Student: The target is a bacterial GIY-YIG nuclease family protein: MPYFVYEVVTHPDSGAKLLTYLETYPKYREAKLRVKEERDAHPDRDQQEFRLVFAKNQVEAEKLLSIPRDERVIGDI

The starting antibody Fv, numbered sequentially along each chain, is: VH: EVQLVESGGGLVQPGGSLRLSCAASGFTFSSYVMHWVRQATGKGLEWVSGISKYDDTTYPDSVKGRFTISRENAKNSLYLQMNSLRAGDTAVYYCARENLGYTPGFYGMDVWGQGTTVTVSS VL: DIQMTQSPSTLSASVGDRVTITCRASQSILDDLAWYQQKPGKAPKLLIYKATSLQSGVPSRFSGSGSGTEFTLTISSLQPDDFATYYCKQHFDLITFGQGTKVEIK

Backbone model:
């Protein structure tokens, strides 16, 4: 249903993630445009620090964003 | 041995209804976005519906209000209910699986069935 | 709706040729473009996703480029297995396929 947009900052020493909720959009294109807007505004930052996620609510979205990323299945929450 | 198999195609009169099924095997069906895509003889591909893992559905204007996509995760099955059928709905109907990646987004339709044929004719 | 226009509609080529197919979107779709190959009587096969990423198992002679509104599929050296119809597809706002490009043997 919704697309959540977050700032995701990984603490360099601990690997802990700081998640900042930015906005919820009903449509993929709106969320993707918002992520692009944030990335363009912060060209000195890692692009993966601004991310969208498809989830039923913020609890689930933050759970998905907290999983370490190596090779992952997006549809597999 | 990931596989999708469509069924339920046939001949139907204009204004009629038909329900297509797609049986999935060899993968965790409940984790995937699924689609229906159709192709009229000698024509290009046309997307007709999508469904998320949370049952959110999308349609183009050409079928919205007439077609309903649904899924039964316990049965590894995808469905397309087609109502108020028109001659222009005549096509081969494919079910397709949206690929997964490691960041949220769309990674293309990586697995397709063989298709089932729907003919809408008087 | 976002329209996807492919060119050319039909292309005649010989084995070994470099083949280029273009896809143009009526508005920016960022990188949300995929390329599919389809042979007669068969379902489409995914080649390229996110404009430039090669799908697993697809030969490296296939490559994708572009972003925004203009995209290109290139086959660096055409092989006998590559005679087929090719479709682009956007997934930025719903889904729209291009009309297809048929690559025929010269």
């Amino acid at each position: 249903m919704p697309y959540f947009v977050y700032e995701v900052v990984t603490h360099p020493d601990s690997g802990a993630k700081l998640l900042t909720y930015l906005e919820t959009y009903p449509k993929y294109r709106e969320a993707k445009l918002r992520v692009k807007e944030e990335r363009d505004a912060h060209p000195d930052r890692d692009q993966q620090e601004f991310r969208l996620v498809f989830a039923k609510n913020q609890v689930e979205a933050e759970k998905l964003l907290s999983i370490p990323r190596d090779e992952r299945v997006i549809g597999d929450i | 041995e990931v596989q999708l198999v469509e069924s339920g195609g046939g001949l139907v009169q204009p204004g009629g209804s038909l329900r297509l099924s797609c049986a999935a095997s060899g993968f965790t069906f409940s984790s995937y976005v699924m689609h229906w895509v159709r192709q009229a003889t000698g024509k290009g591909l046309e997307w007709v519906s999508g469904i998320s893992k949370y049952d959110d559905t999308t349609y183009p204007d050409s079928v919205k209000g007439r077609f309903t996509i649904s899924r039964e995760n316990a049965k590894n099955s995808l469905y397309l209910q087609m109502n108020s059928l028109r001659a222009g709905d005549t096509a081969v109907y494919y079910c397709a699986r949206e690929n997964l990646g490691y960041t949220p987004g769309f990674y293309g339709m990586d697995v397709w069935g063989q298709g089932t044929t729907v003919t809408v004719s008087s | 709706d976002i329209q996807m226009t492919q060119s050319p509609s039909t292309l005649s080529a010989s084995v070994g040729d470099r083949v280029t197919i273009t896809c143009r979107a009526s508005q920016s779709i960022l990188d949300d473009l995929a390329w599919y190959q389809q042979k007669p009587g068969k379902a489409p096969k995914l080649l390229i996703y996110k404009a430039t990423s090669l799908q697993s198992g697809v030969p490296s002679r296939f490559s994708g480029s572009g972003s925004g509104t203009e995209f290109t599929l290139t086959i660096s050296s055409l092989q006998p297995d590559d005679f087929a119809t090719y479709y682009c597809k956007q997934h930025f706002d719903l889904i729209t396929f291009g009309q297809g490009t048929k690559v025929e043997i010269k």

Tutor: All structures and binding effects here are computed predictions rather than laboratory measurements.

Student: The first variant changes heavy S to Y at position 31 and light D to S at position 32. Heavy S31 has no steady contact; light D32 lies against target Y28 and K32, hydrogen-bonding to the first and salt-bridging to the second. True or false: this boosts affinity.

Tutor: False; predicted affinity drops, so the start remains the running best. Heavy Y31 finds no partner, light S32 keeps only the hydrogen bond, and the pose shifts. Losing the charge pair may be responsible, though neither substitution is isolated.

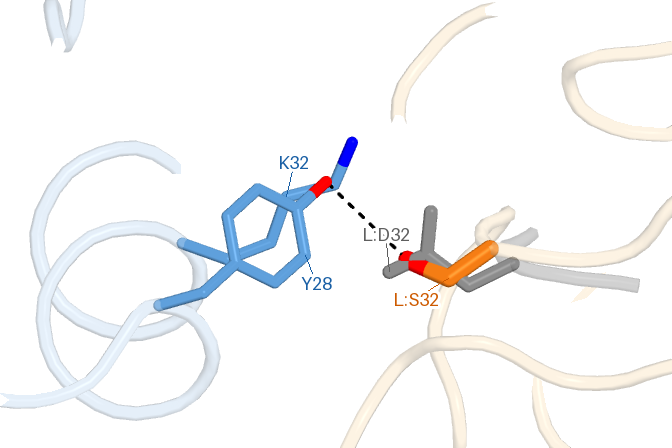
Light D to S at position 32 beside target Y28 and K32, with old side chains gray, new ones orange and target residues blue. The close-ups each come from a single predicted structure, whose polar contacts are dashed; the text counts only contacts that most of the models share.

Student: What happens to binding with heavy D to Y at position 56 and light L to I at position 30? Heavy D56 touches target M1 and hydrogen-bonds to its backbone; light L30 rests on target K32, L33 and K36.

Tutor: It likely goes up, making this the running best. Heavy Y56 lies against target P2 and F54, while light I30 retains both lysines. An aromatic ring plausibly suits that nonpolar patch, but either substitution could contribute.

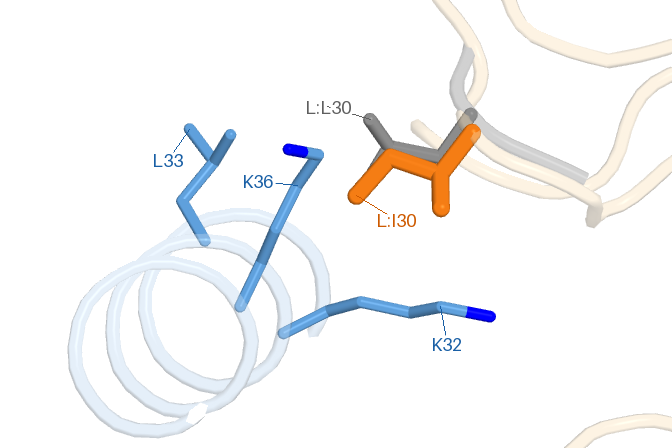
Light L to I at position 30, with target K32, L33 and K36.

Student: After light I to V at position 30, where isoleucine meets target K32 and K36, how well does it bind?

Tutor: Probably less well, so isoleucine stays. Valine reaches the same lysines, but heavy-chain contacts with target R72, I74 and D76 disappear. The shorter side chain may seat the binder differently.

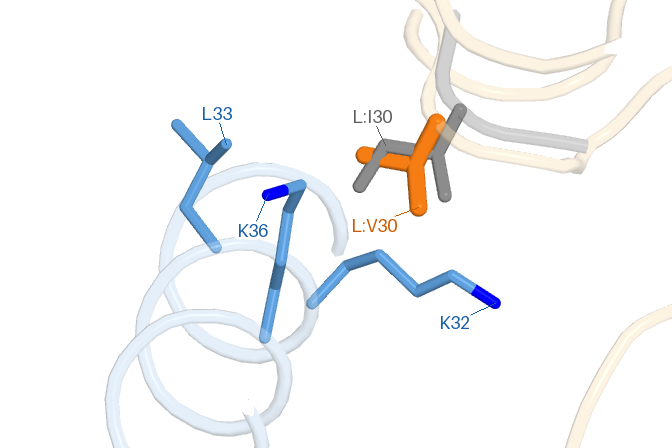
Light I to V at position 30, with target K32, L33 and K36.

Student: Light F92, in CDR-L3, covers R29, K32 and L33 on a target helix. Does F to T at position 92 hurt binding?

Tutor: Yes, severely in the prediction, and it is dropped. No reliable pose emerges. Threonine presumably cannot replace a broad ring lying across leucine and the nonpolar stems of arginine and lysine.

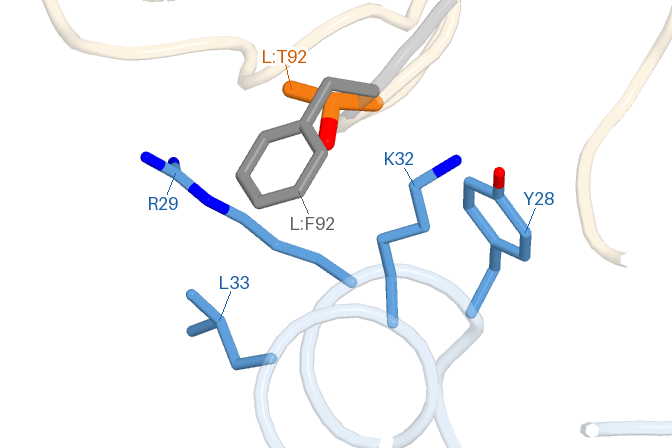
Light F to T at position 92, with target Y28, R29, K32 and L33.

Student: Is the interaction reinforced by heavy G to Y at position 105 with light Q to E at position 27? The glycine grazes target Y28 and D76; the glutamine has no lasting partner.

Tutor: Yes, likely reinforced, and this becomes the running best. Light E27 forms a salt bridge with target R29, while heavy Y105 only brushes target K32 and R39. The charge pair is an appealing explanation, but the pose also shifts, and the substitutions come together.

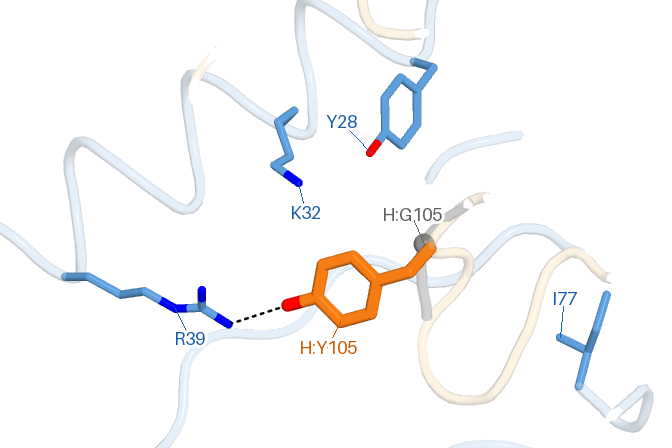
Heavy G to Y at position 105, with target Y28, K32, R39 and I77.

Student: Heavy Y54, in CDR-H2, contacts target F54, A55 and K56 and hydrogen-bonds to E60; heavy G101 has no steady contact. True or false: Y to R at position 54 with G to V at position 101 boosts affinity.

Tutor: False; predicted affinity falls sharply, and both are discarded. Heavy R54 salt-bridges to target E60 but loses the ring's packing, and heavy V101 skims the target loop from D70 to V73. Charge may be a poor trade for that packing, or valine may constrain CDR-H3.

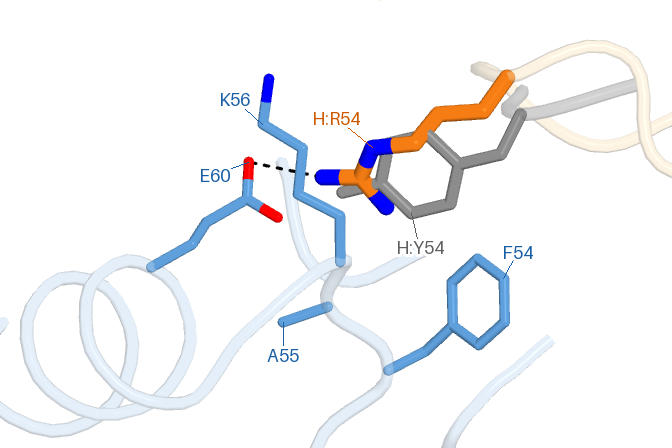
Heavy Y to R at position 54, with target F54, A55, K56 and E60.

Student: What happens with heavy Y to V at position 54 and light D to W at position 32? That tyrosine holds target F54 through K56 and E60; the aspartate holds target Y28 and K32.

Tutor: Binding likely goes far down, and neither is kept. The variant has no dependable pose. Valine lacks the ring and hydroxyl, and tryptophan replaces charge with bulk, so either could be responsible.

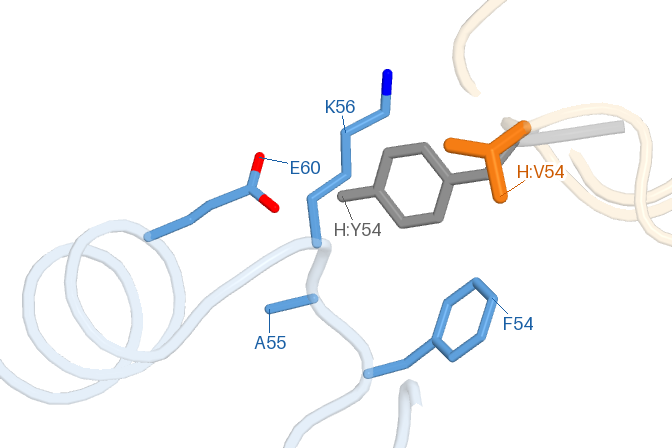
Heavy Y to V at position 54, laid onto the earlier design's pose, with target F54, A55, K56 and E60.

Student: Heavy P104, in CDR-H3, sits on the target strand at L52, V53 and F54. After P to L at position 104, how well does it bind?

Tutor: Probably about as well, so proline stays. Leucine retains only target L52, while heavy Y56 picks up target M1. Another nonpolar side chain seems acceptable here.

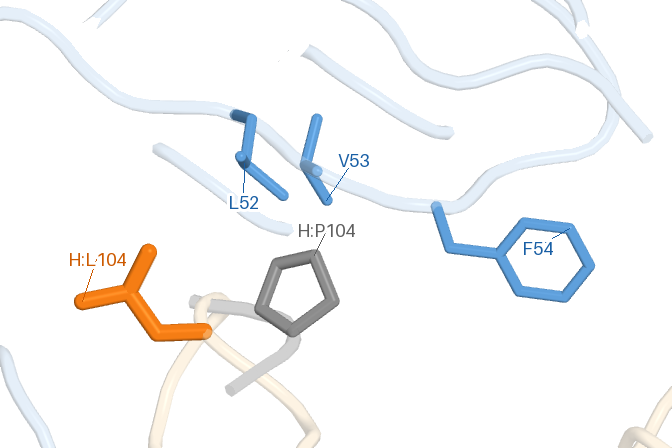
Heavy P to L at position 104, with target L52, V53 and F54.

Student: Does heavy Y to Q at position 102 hurt? The tyrosine leans on target R69 and R72 and hydrogen-bonds to the R69 backbone.

Tutor: No, predicted binding is essentially unchanged, and the running best stands. Glutamine merely grazes target L64 and V73, suggesting the tyrosine's loop contacts matter less than they appear to.

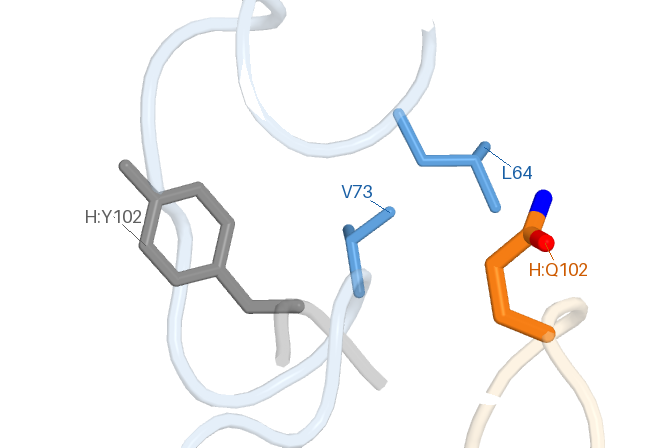
Heavy Y to Q at position 102, with the old binder laid onto the new pose, beside target L64 and V73.

Student: Heavy S52 touches target F54. Is the interaction reinforced by S to M at position 52?

Tutor: Yes, likely reinforced, giving a new running best. Methionine meets the same F54, and heavy Y102 gains target L64, though heavy Y54 loses target A55. A longer, nonpolar side chain probably fits the phenyl ring better than a small hydroxyl does.

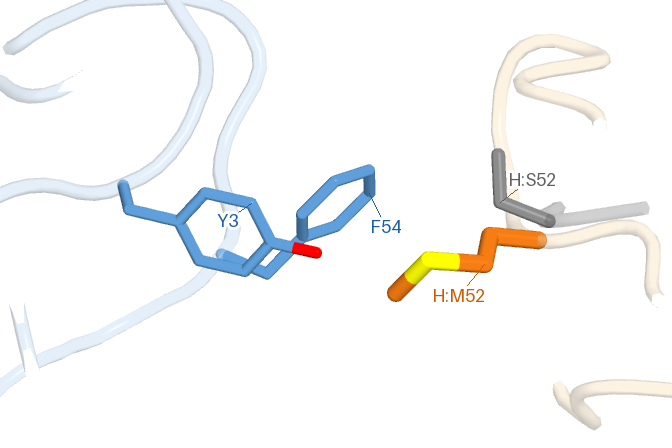
Heavy S to M at position 52, with target Y3 and F54.

Student: Light D31 and D32 both salt-bridge to target K32, and light D32 also engages target Y28. True or false: D to Q at position 31 with D to L at position 32 boosts affinity.

Tutor: False; computed affinity drops steeply, so both aspartates stay. No trustworthy pose remains, plausibly because the lysine loses both acidic partners at once.

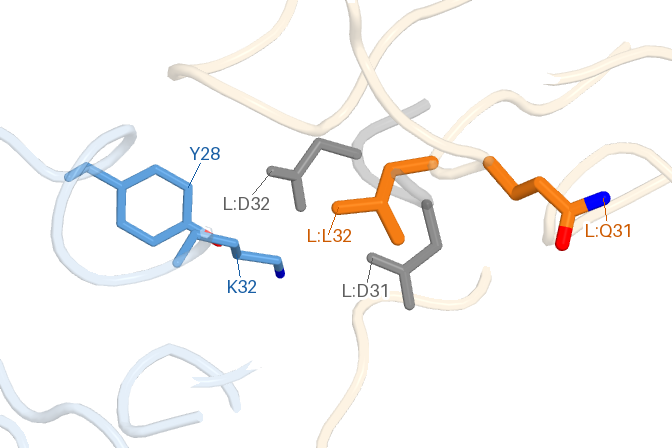
Light D to Q at position 31 and D to L at position 32, with target Y28 and K32.

Student: What happens with heavy S to N at position 31 and heavy Y to D at position 107? The serine has no stable contact, and the tyrosine just brushes target R72.

Tutor: Binding likely stays put, and neither is adopted. Neither new residue holds a contact, so both positions seem peripheral. An acid near an arginine need not make a salt bridge.

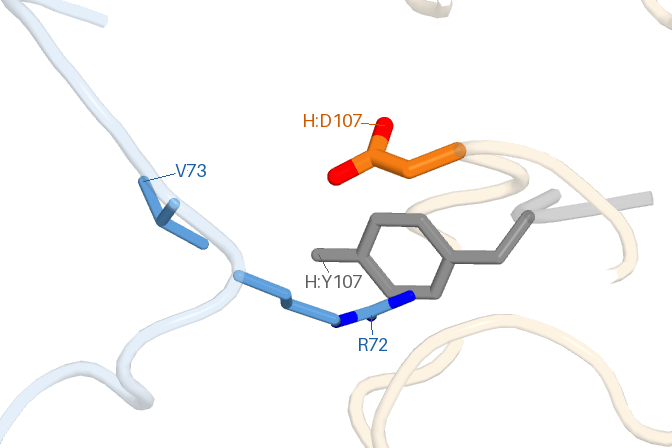
Heavy Y to D at position 107, with target R72 and V73.

Student: After light F to S at position 92, replacing the ring on target R29, K32 and L33, how well does it bind?

Tutor: Probably less well, so phenylalanine remains. Serine and the light S28 backbone hydrogen-bond to target R29, but light D93 loses its salt bridge there. The new bonds apparently cannot repay that and the lost packing. The contacts don't explain why threonine fares worse still.

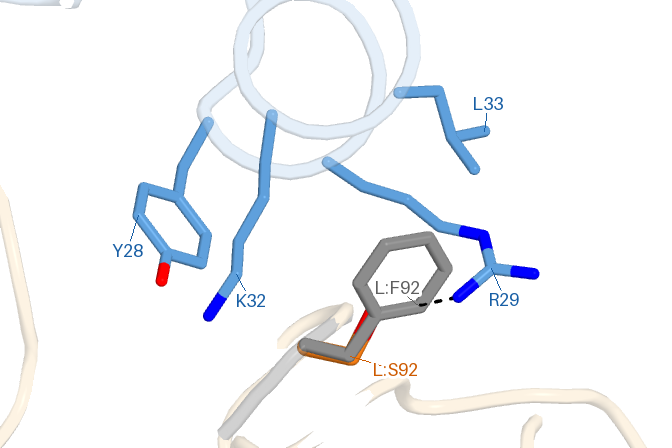
Light F to S at position 92, with target Y28, R29, K32 and L33.

Student: Do heavy Y to F at position 102 and heavy T to V at position 103 hurt? The tyrosine contacts target L64 and R69, with a hydrogen bond to the R69 backbone; the threonine touches target R51.

Tutor: No, modelled binding is essentially unchanged, and the running best holds. Phenylalanine keeps both packing partners and adds target V53, while valine loses contact. Both hydroxyls appear dispensable.

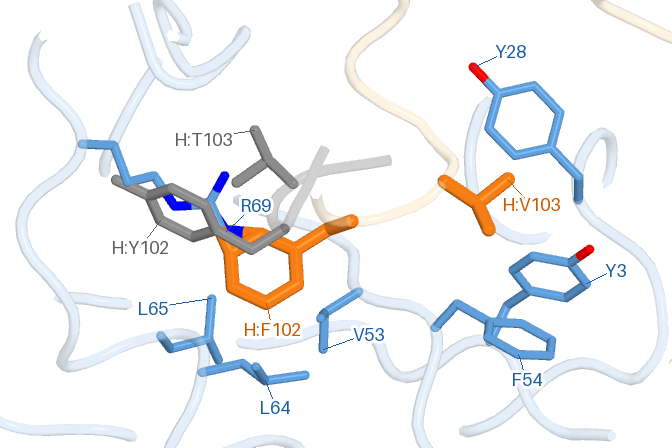
Heavy Y to F at position 102 and T to V at position 103, with target residues including V53, L64 and R69.

Student: Is the interaction reinforced by heavy Y to W at position 32 with light F to L at position 92? The tyrosine grazes target I74; the phenylalanine spans target R29, K32 and L33.

Tutor: No, likely undermined, so both are set aside. Tryptophan settles against target I74, while leucine keeps target R29 and K32 but trades L33 for Y28. Light D32 also stops packing against target Y28. I suspect the missing ring, but this pair cannot establish that.

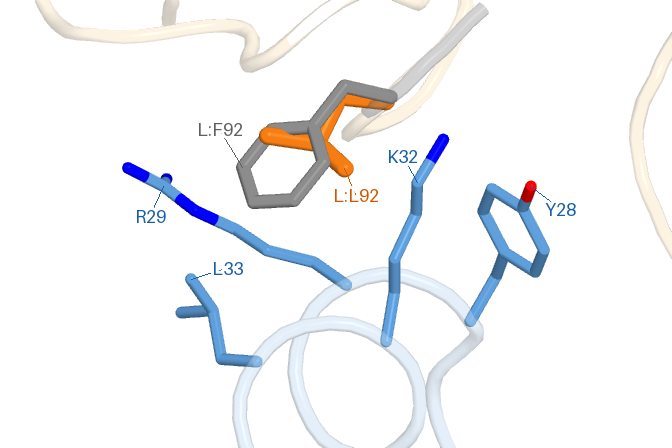
Light F to L at position 92 in the paired variant, with target Y28, R29, K32 and L33.

Student: True or false: light F to L at position 92 alone, facing the same target R29, K32 and L33, boosts affinity.

Tutor: False; predicted affinity goes down, and phenylalanine stays. Leucine again misses target L33. This substitution suffices for a loss, suggesting the site needs the ring's size and shape as well as nonpolar character.

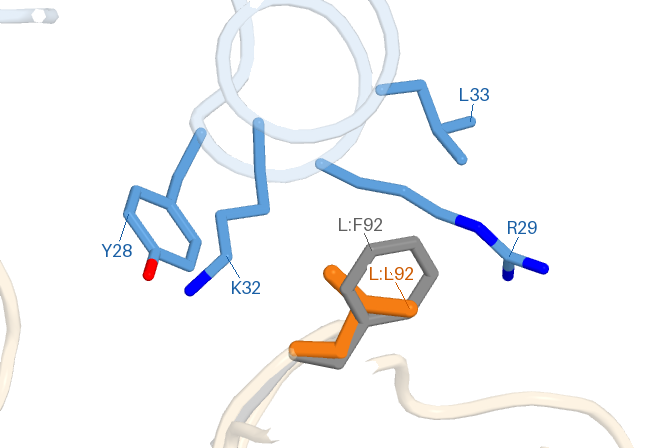
Light F to L at position 92 alone, with target Y28, R29, K32 and L33.

Student: What happens with heavy L to E at position 100 and heavy Y to F at position 107? The leucine rests on target F54; the tyrosine skims target R72.

Tutor: Binding likely stays put, leaving the running best in place. Glutamate only brushes target V73 and I74, while phenylalanine lies against target I74 and G75. A loss and a gain may cancel, or both may matter little.

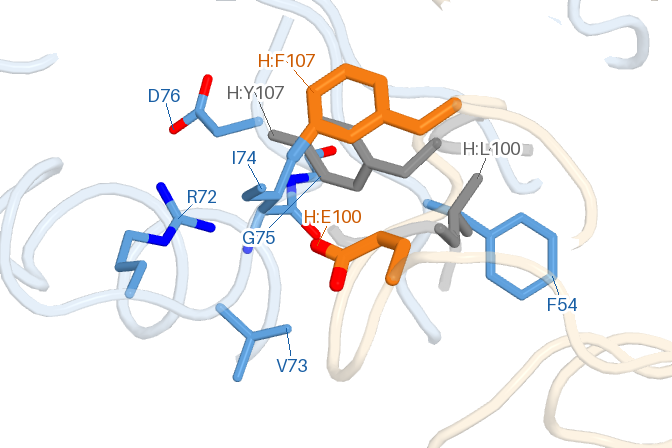
Heavy L to E at position 100 and Y to F at position 107, with target F54 and R72 through D76.

Student: After heavy S to F at position 31 and heavy R to K at position 97, where neither old residue has a steady contact, how well does it bind?

Tutor: Probably about as well, and neither is kept. Neither new side chain engages the target, which may be why. Heavy K53 gains a salt bridge with target E60, without evident benefit.

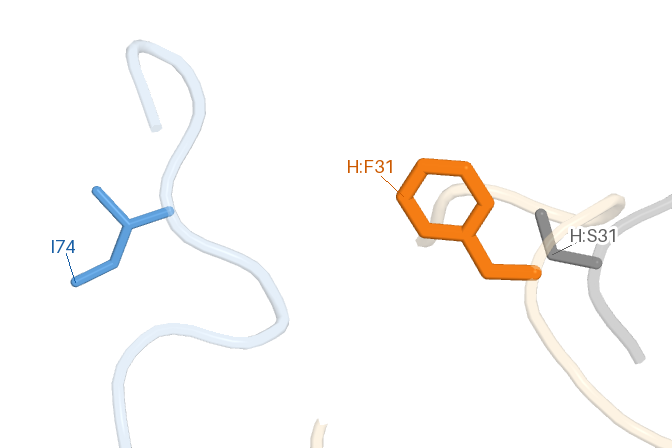
Heavy S to F at position 31, with target I74.

Student: Which design is best overall?

Tutor: The one carrying heavy M52, Y56 and Y105 with light E27 and I30. Its predicted binding is far better than the start's, and its interface is confidently modelled: VH: EVQLVESGGGLVQPGGSLRLSCAASGFTFSSYVMHWVRQATGKGLEWVSGIMKYDYTTYPDSVKGRFTISRENAKNSLYLQMNSLRAGDTAVYYCARENLGYTPYFYGMDVWGQGTTVTVSS VL: DIQMTQSPSTLSASVGDRVTITCRASESIIDDLAWYQQKPGKAPKLLIYKATSLQSGVPSRFSGSGSGTEFTLTISSLQPDDFATYYCKQHFDLITFGQGTKVEIK

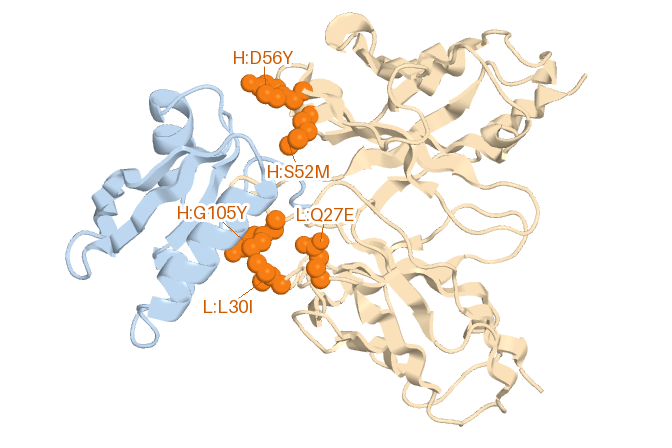
The final complex, with the target pale blue, the binder pale orange and side chains differing from the start as orange spheres.

Student: What does this target want from a binder?

Tutor: The predictions favor covering two areas. At the target helix bearing Y28, R29, K32 and L33, they favor phenylalanine at light 92, isoleucine over valine at light 30, and acids: light D31 and D32 for target K32, and light E27 and D93 for target R29. Around target F54, they favor nonpolar and aromatic packing from heavy M52, Y54 and Y56, with heavy Y54 also hydrogen-bonding to target E60. Of these, only the preferences at heavy 52 and light 30 and 92 rest on single substitutions.

Heavy 31 and CDR-H3 positions 100, 102, 103, 104 and 107 tolerate the changes tried. The predictions argue against shrinking light F92 and, from paired substitutions only, against removing the light-chain aspartates at 31 and 32 or replacing heavy Y54, even for a new salt bridge.